# Side-chain replacements in a nanobody against a Desulfovibrio cation transporter

Target, a Desulfovibrio cation transporter or one domain of it: MEMLSFARYVRSFIPGRVRVRHPALRKPAVASEARMRLEGMRGIQSVEVNTETGSALILYNAKELTQDELIAEGVVWARWLNTKG

Starting nanobody (VHH): EVQLVESGGGLVQAGGSLRLSCAASGRTFSIDTMGWFRQAPGKERTFVARIQVGGGNTYYADSVKGRFTISRDNAKNTVYLQMNSLKPEDTAIYYCAAHDRSSSPPGFSYWGQGTQVTVSS

The predicted pose of the binder on its target:
């Protein structure tokens, strides 16, 4: 159930790389906060946000951060982004 | 809450060294990661290094690998950034950051006020 609330925003998801799109990421303040919070977190290697499309590309170390852990965090992030909307 | 206070910034010649400190205080029980970011003039804030509180795992931005070392003193809730072989492009305000595992959304949610590092050629 919670997985589906995140999955609707996922454009691609393979080990080490996830791309998401959410309209709130088109707002520079939202994009900046998301990048600053995620960049450098355990397992996250880079976060690139394109505010023109609302797309974020997240590269991560799949040996440090499992897909299940990333999905669980993504559900919380999706909920937060929905409040920015 | 959690307060982060950076210190150790200053002016240094290229090739020199500085050690930054970040003292965490307050409700630090749930902090699981601490790190350093920097913001050069006219640029966005970017990642430098992080250290996991449990286990001590570290990760570095490519631009600082081999020159910077992050470490932590568990007894003092203090994290350090040893910066060696400094270059003018390392000039920035350096910010300490912390991840509280209960934060929403997840990610670094506590930030210090920053300490200036200036590297002259």
């Amino acid at each position: 159930m919670e997985m589906l609330s995140f999955a609707r925003y996922v454009r691609s998801f393979i080990p080490g790389r996830v791309r998401v799109r959410h309209p709130a990421l088109r707002k520079p303040a939202v994009a900046s906060e998301a990048r600053m919070r995620l960049e450098g977190m355990r397992g996250i290697q880079s976060v690139e946000v394109n505010t023109e499309t609302g797309s974020a590309l997240i590269l991560y170390n799949a040996k440090e951060l499992t897909q299940d852990e990333l999905i669980a965090e993504g559900v919380v992030w999706a909920r937060w982004l929905n409040t920015k909307g | 809450e959690v307060q982060l206070v950076e210190s150790g910034g200053g002016l240094v010649q290229a090739g020199g060294s500085l050690r930054l400190s970040c003292a965490a205080s307050g409700r630090t029980f749930s902090i699981d990661t601490m790190g350093w970011f920097r913001q050069a003039p006219g640029k966005e804030r970017t990642f430098v290094a992080r250290i996991q509180v449990g286990g001590g795992n570290t990760y570095y931005a490519d631009s600082v690998k081999g020159r910077f070392t992050i470490s932590r003193d568990n007894a003092k809730n203090t994290v350090y950034l040893q910066m060696n072989s400094l270059k003018p492009e390392d000039t920035a305000i350096y910010y300490c950051a912390a991840h509280d595992r209960s934060s929403s959304p997840p990610g670094f949610s506590y930030w210090g006020q920053g300490t200036q590092v200036t590297v002259s050629s």

The site centred on the target helix carrying R35, M36, R37 and E39 and the following loop, G40 to I44. Target Q45, E64 and a helical patch around V76, W77 and W80 flanked it. Numbering is sequential along each chain and follows no antibody scheme.

The starting nanobody met the first helix with its framework, the loop with CDR2, and R37 and the tryptophan patch with CDR3. Each mutant was compared with the best design so far, called the template. All structures and binding effects were computed rather than measured, and may be mistaken.

## 1. G107→Y

Replacing G107 in CDR3 with tyrosine weakened predicted binding. The glycine had only grazed target R37 and M41, and the mutant could not be placed reliably on the target. The ring may have lacked room, or the loop may have needed a backbone shape that glycine adopts most easily.

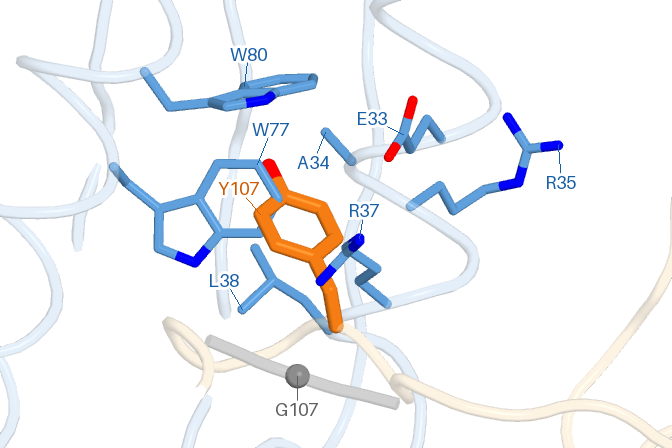
G107→Y laid onto the template's pose near target R37, L38, W77 and W80, with the old side chain gray, the new one orange and target residues blue. These views use one predicted model apiece and draw its polar contacts as dashes; the text goes by what most predictions agree on, which may be fewer bonds.

## 2. R50→N

With R50→N in CDR2, predicted affinity decreased. Arginine had hydrogen-bonded to the backbone of target G40, M41 and I44, packed against that loop and formed a salt bridge with target E64. The mutant's binding mode was uncertain, but the shorter, neutral asparagine probably could not span these partners.

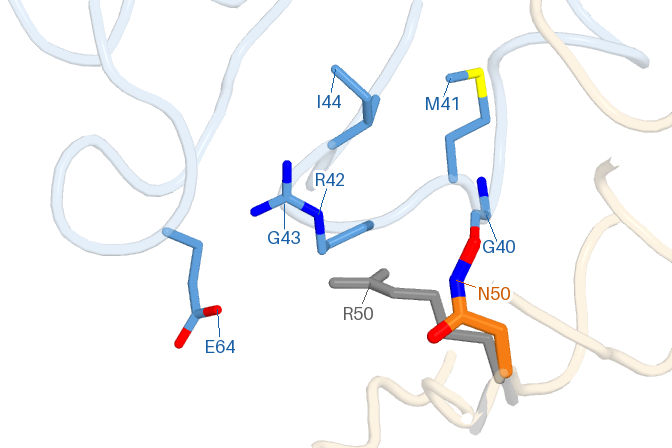
R50→N beside the target's G40–I44 loop and E64.

## 3. G107→D

The G107→D mutant was less likely to bind, by the model. Glycine's light contact with target R37 and M41 gave way to no dependable arrangement. Although aspartate can pair with arginine, any attraction to R37 apparently did not offset the loss of glycine.

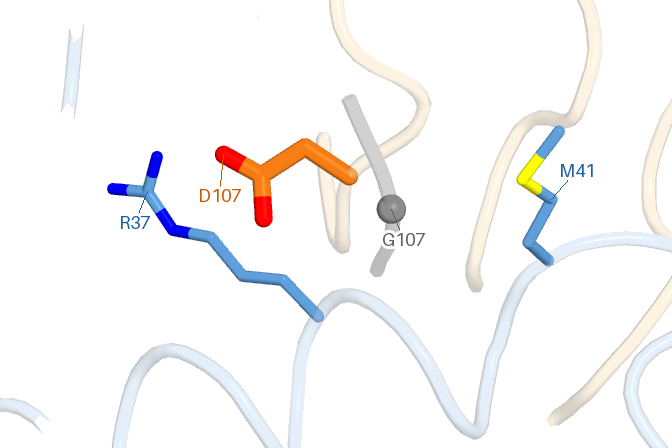
G107→D with target R37 and M41.

## 4. G55→D and F108→I

The modelled interface improved with G55→D in CDR2 and F108→I in CDR3, and this mutant became the template. Position 55 made no persistent target contact before or after. F108 had rested against target R37, G40 and M41, with a backbone-to-backbone hydrogen bond to R37. I108 kept all but the M41 contact and added a hydrogen bond from its backbone to R37.

Elsewhere, binder F37 gained packing against target M36, and binder N57 a hydrogen bond to target E64. Binder R50 exchanged its bond to the G40 backbone for one to E39 and lost its salt bridge, while binder F47 lost contact with G40. The smaller isoleucine may have let the interface settle differently, but this mutant could not separate the two replacements.

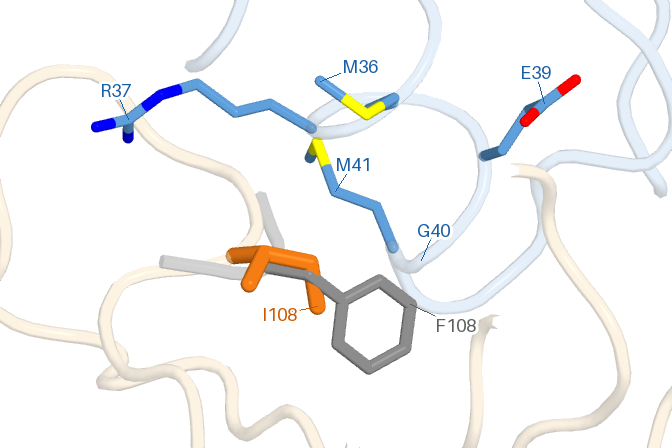
F108→I among target M36, R37, G40 and M41.

## 5. R50→T and P105→K

Combining R50→T with P105→K made predicted binding much weaker. In the template, R50 bonded to the backbone of target E39, M41 and I44, and P105 in CDR3 lay against target R37, W77 and W80. No reliable complex emerged for the mutant. Threonine's short reach or lysine's positive charge beside R37 could each have contributed.

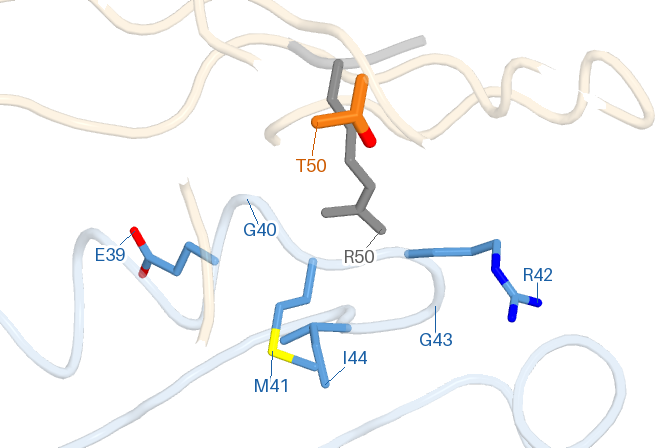
R50→T beside target residues E39 to I44.

## 6. S109→V

S109→V in CDR3 gave a poorer predicted binder. Serine had no lasting contact with the target and the mutant's placement was uncertain, so contacts did not explain the result.

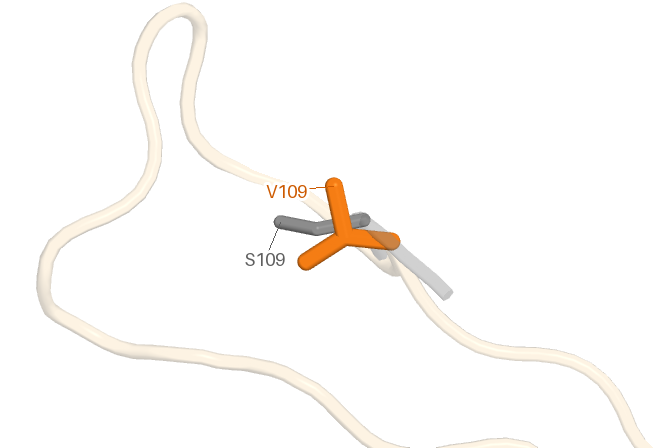
S109→V, with no target residue close enough to be drawn.

## 7. P106→F and G107→N

When P106→F and G107→N were made together in CDR3, the modelled interface deteriorated sharply. P106 had nestled against target M41, E73, V76 and W77, while G107 brushed R37 and M41. The mutant had no well-defined binding mode. Proline followed by glycine often supports a tight turn, which either replacement might have disturbed.

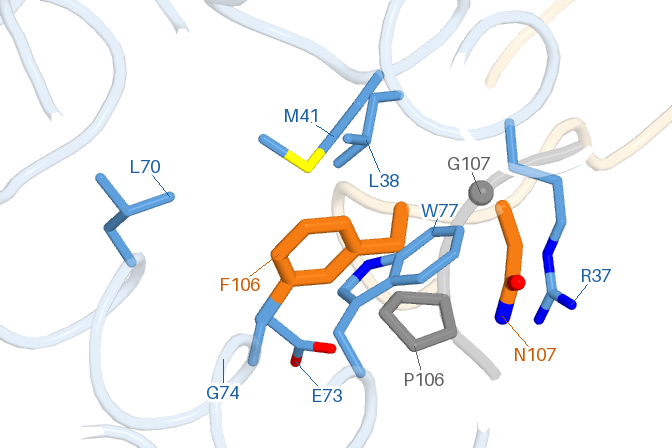
P106→F and G107→N near target R37, M41, E73 and W77.

## 8. R50→G

Predicted affinity decreased greatly with R50→G. The replacement removed the side chain that had lain against target M41 and bonded to the backbone of E39, M41 and I44. The mutant could not be positioned with confidence, consistent with the loss of an anchor.

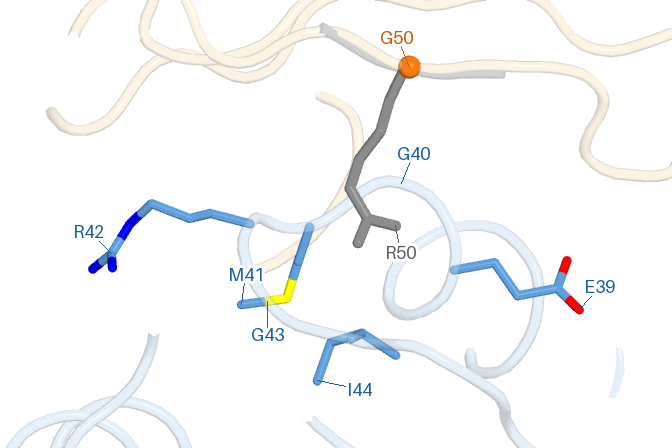
R50→G laid onto the template's pose, with target E39 to I44.

## 9. P106→S

P106→S alone produced a far poorer predicted binder. Proline's packing against target M41, E73, V76 and W77 had no reliably modelled counterpart in the mutant. Small, polar serine probably suited this largely nonpolar patch poorly, and it also lacked proline's backbone constraint.

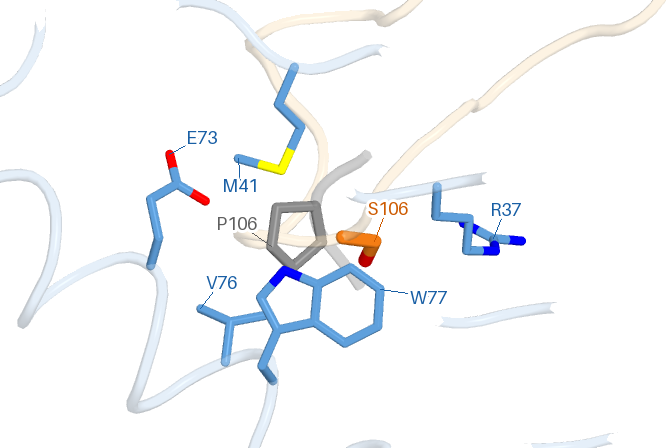
P106→S laid onto the template's pose near target M41, E73, V76 and W77.

## 10. R50→T

On its own, R50→T left the nanobody much less likely to bind, by the model. No trustworthy placement was found, and threonine was presumably too short to reproduce arginine's bonds to the target backbone at E39, M41 and I44. This replacement was therefore enough for a large loss like that of mutant 5, leaving the effect of P105→K unknown.

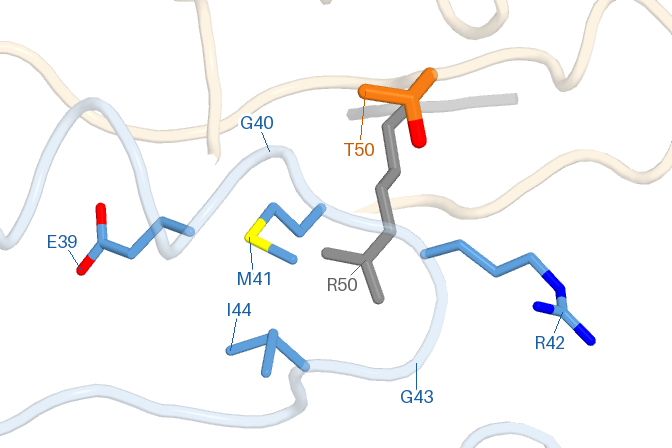
R50→T facing the target segment from E39 to I44.

## 11. Y59→F

Predicted binding was stronger after Y59→F in CDR2, and the replacement was carried forward. Tyrosine had packed against target Q45 and hydrogen-bonded to its backbone, whereas phenylalanine kept only the packing. The contacts did not explain the gain, though the hydroxyl's bond may not have repaid the cost of removing it from water.

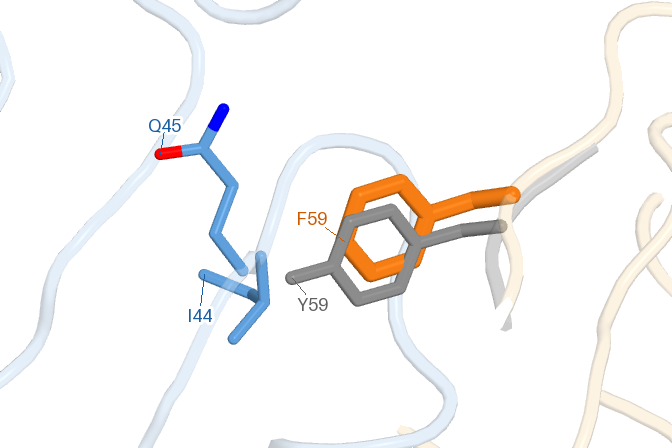
Y59→F next to target I44 and Q45.

## 12. R50→F

R50→F caused a large deterioration of the modelled interface. In this template, arginine touched target M41 and R42 and still bonded to the backbone of E39, M41 and I44. The mutant's position was unresolved. Phenylalanine offered bulk but no side-chain hydrogen-bond donors, suggesting that size alone could not substitute for arginine.

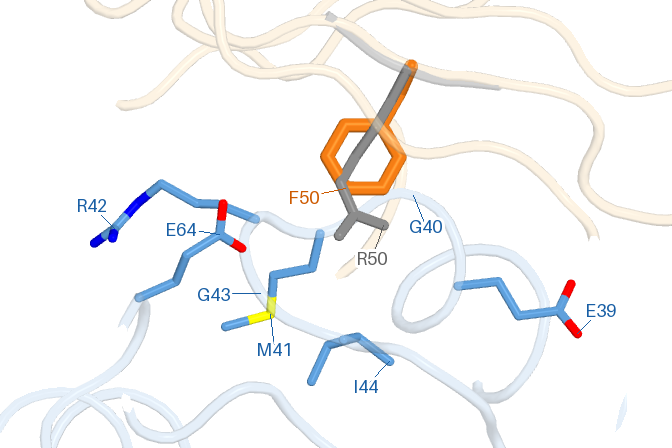
R50→F laid onto the template's pose, with target E39 to I44 and E64.

## 13. T33→I

With T33→I in CDR1, predicted affinity increased greatly, and the mutant became the template. Threonine had only skimmed target G40, whereas isoleucine packed against target M41 and R42. Binder H99 also gained contact with M41, and the backbone of binder F47 formed a hydrogen bond to target E39. The larger, nonpolar side chain probably fitted better against methionine and the aliphatic part of arginine.

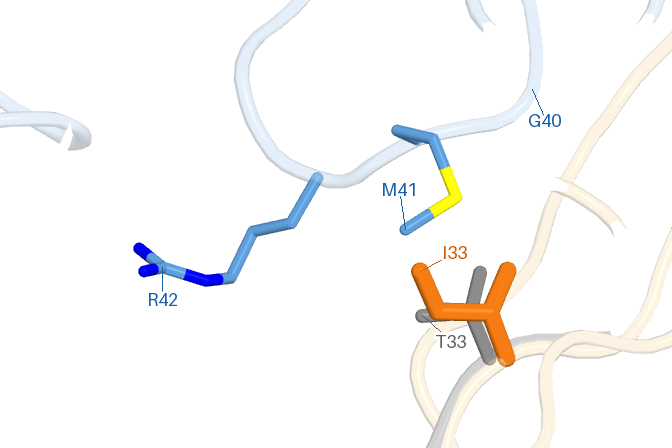
T33→I with target G40, M41 and R42.

## 14. S109→V

Repeated on the updated template, S109→V made predicted binding far weaker. Serine again had no consistent target partner, and the mutant no dependable placement. The cause may have been indirect, such as β-branched valine altering the CDR3 backbone next to binder I108.

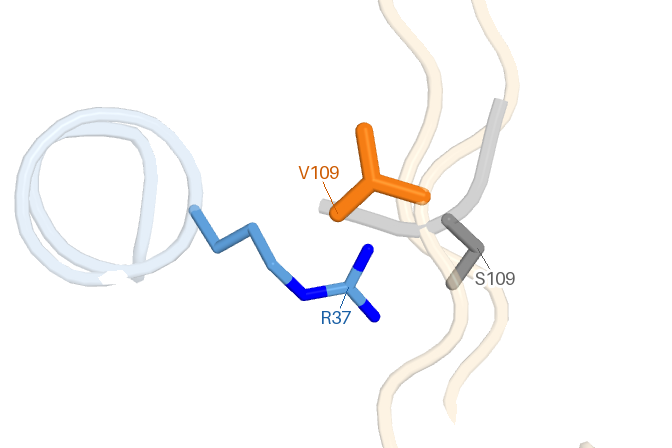
S109→V laid onto the template's pose, with target R37.

## 15. I108→F

The reversion I108→F yielded a much poorer predicted binder. Phenylalanine regained contact with target M41 and kept the backbone-to-backbone bond with R37, but lost the additional bond to that residue. Binder R50 gained packing and a hydrogen bond at target G40, and binder S103 bonded to R37. However, binder I33 lost target R42, and binder F37 lost target M36 and G40.

The ring may have displaced neighbouring packing that mattered more than the new contacts. Because binder D55 was retained, this comparison isolated a preference for isoleucine over phenylalanine in this template.

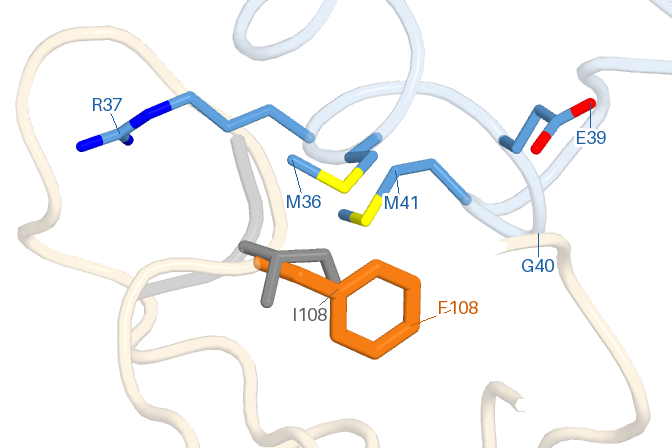
I108→F among target M36, R37, G40 and M41.

## 16. G107→D

Introduced into the current template, G107→D sharply decreased predicted affinity. Glycine had lightly touched target R37, M41 and W77, and the mutant could not be placed reliably. As with the earlier replacements here, crowding or a strained turn was a plausible cause.

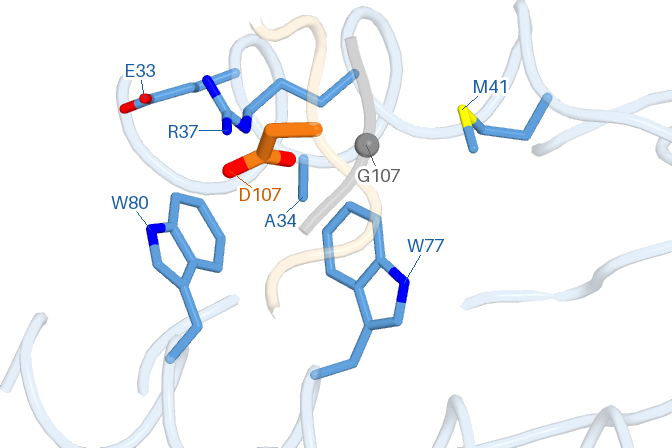
G107→D laid onto the template's pose near target R37, M41, W77 and W80.

## The best design and the target's preferences

Mutant 13, carrying T33→I, G55→D, Y59→F and F108→I, was the best design. It was a far better predicted binder than the starting nanobody, and its interface was modelled with confidence.

Final sequence: EVQLVESGGGLVQAGGSLRLSCAASGRTFSIDIMGWFRQAPGKERTFVARIQVGDGNTFYADSVKGRFTISRDNAKNTVYLQMNSLKPEDTAIYYCAAHDRSSSPPGISYWGQGTQVTVSS

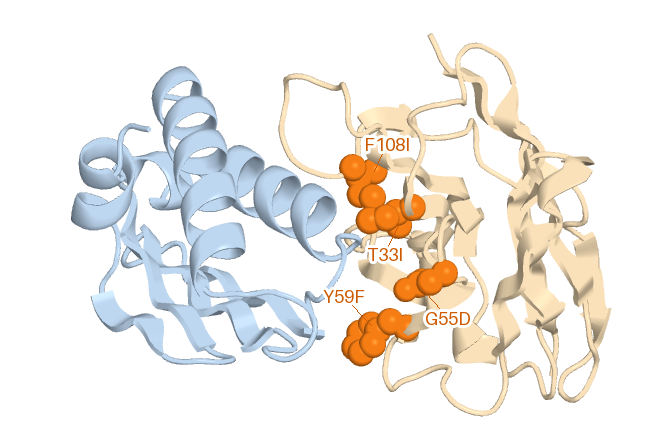
The final complex, with the target pale blue, the binder pale orange and the side chains that differ from the start as orange spheres.

At the target's E39–I44 segment, the predictions favored a long hydrogen-bond donor, binder R50, to reach the backbone, with nonpolar binder I33 against M41 and R42. Phenylalanine was preferred to tyrosine at binder position 59, beside target Q45. In CDR3, they favored P106 against target V76, W77 and W80, glycine at 107, and isoleucine at 108, with the binder backbone bonding to target R37. Framework F37, E44, R45 and F47 covered the target from S32 to G40, including a salt bridge from E44 to R35, but were never varied. Binder D55 had no demonstrated role of its own.

The predictions disfavored shorter or aromatic substitutes for binder R50, serine at 106, tyrosine or aspartate at 107, phenylalanine at 108 and valine at 109. Overall, they favored close nonpolar packing around a retained arginine anchor and an intact proline–glycine pair.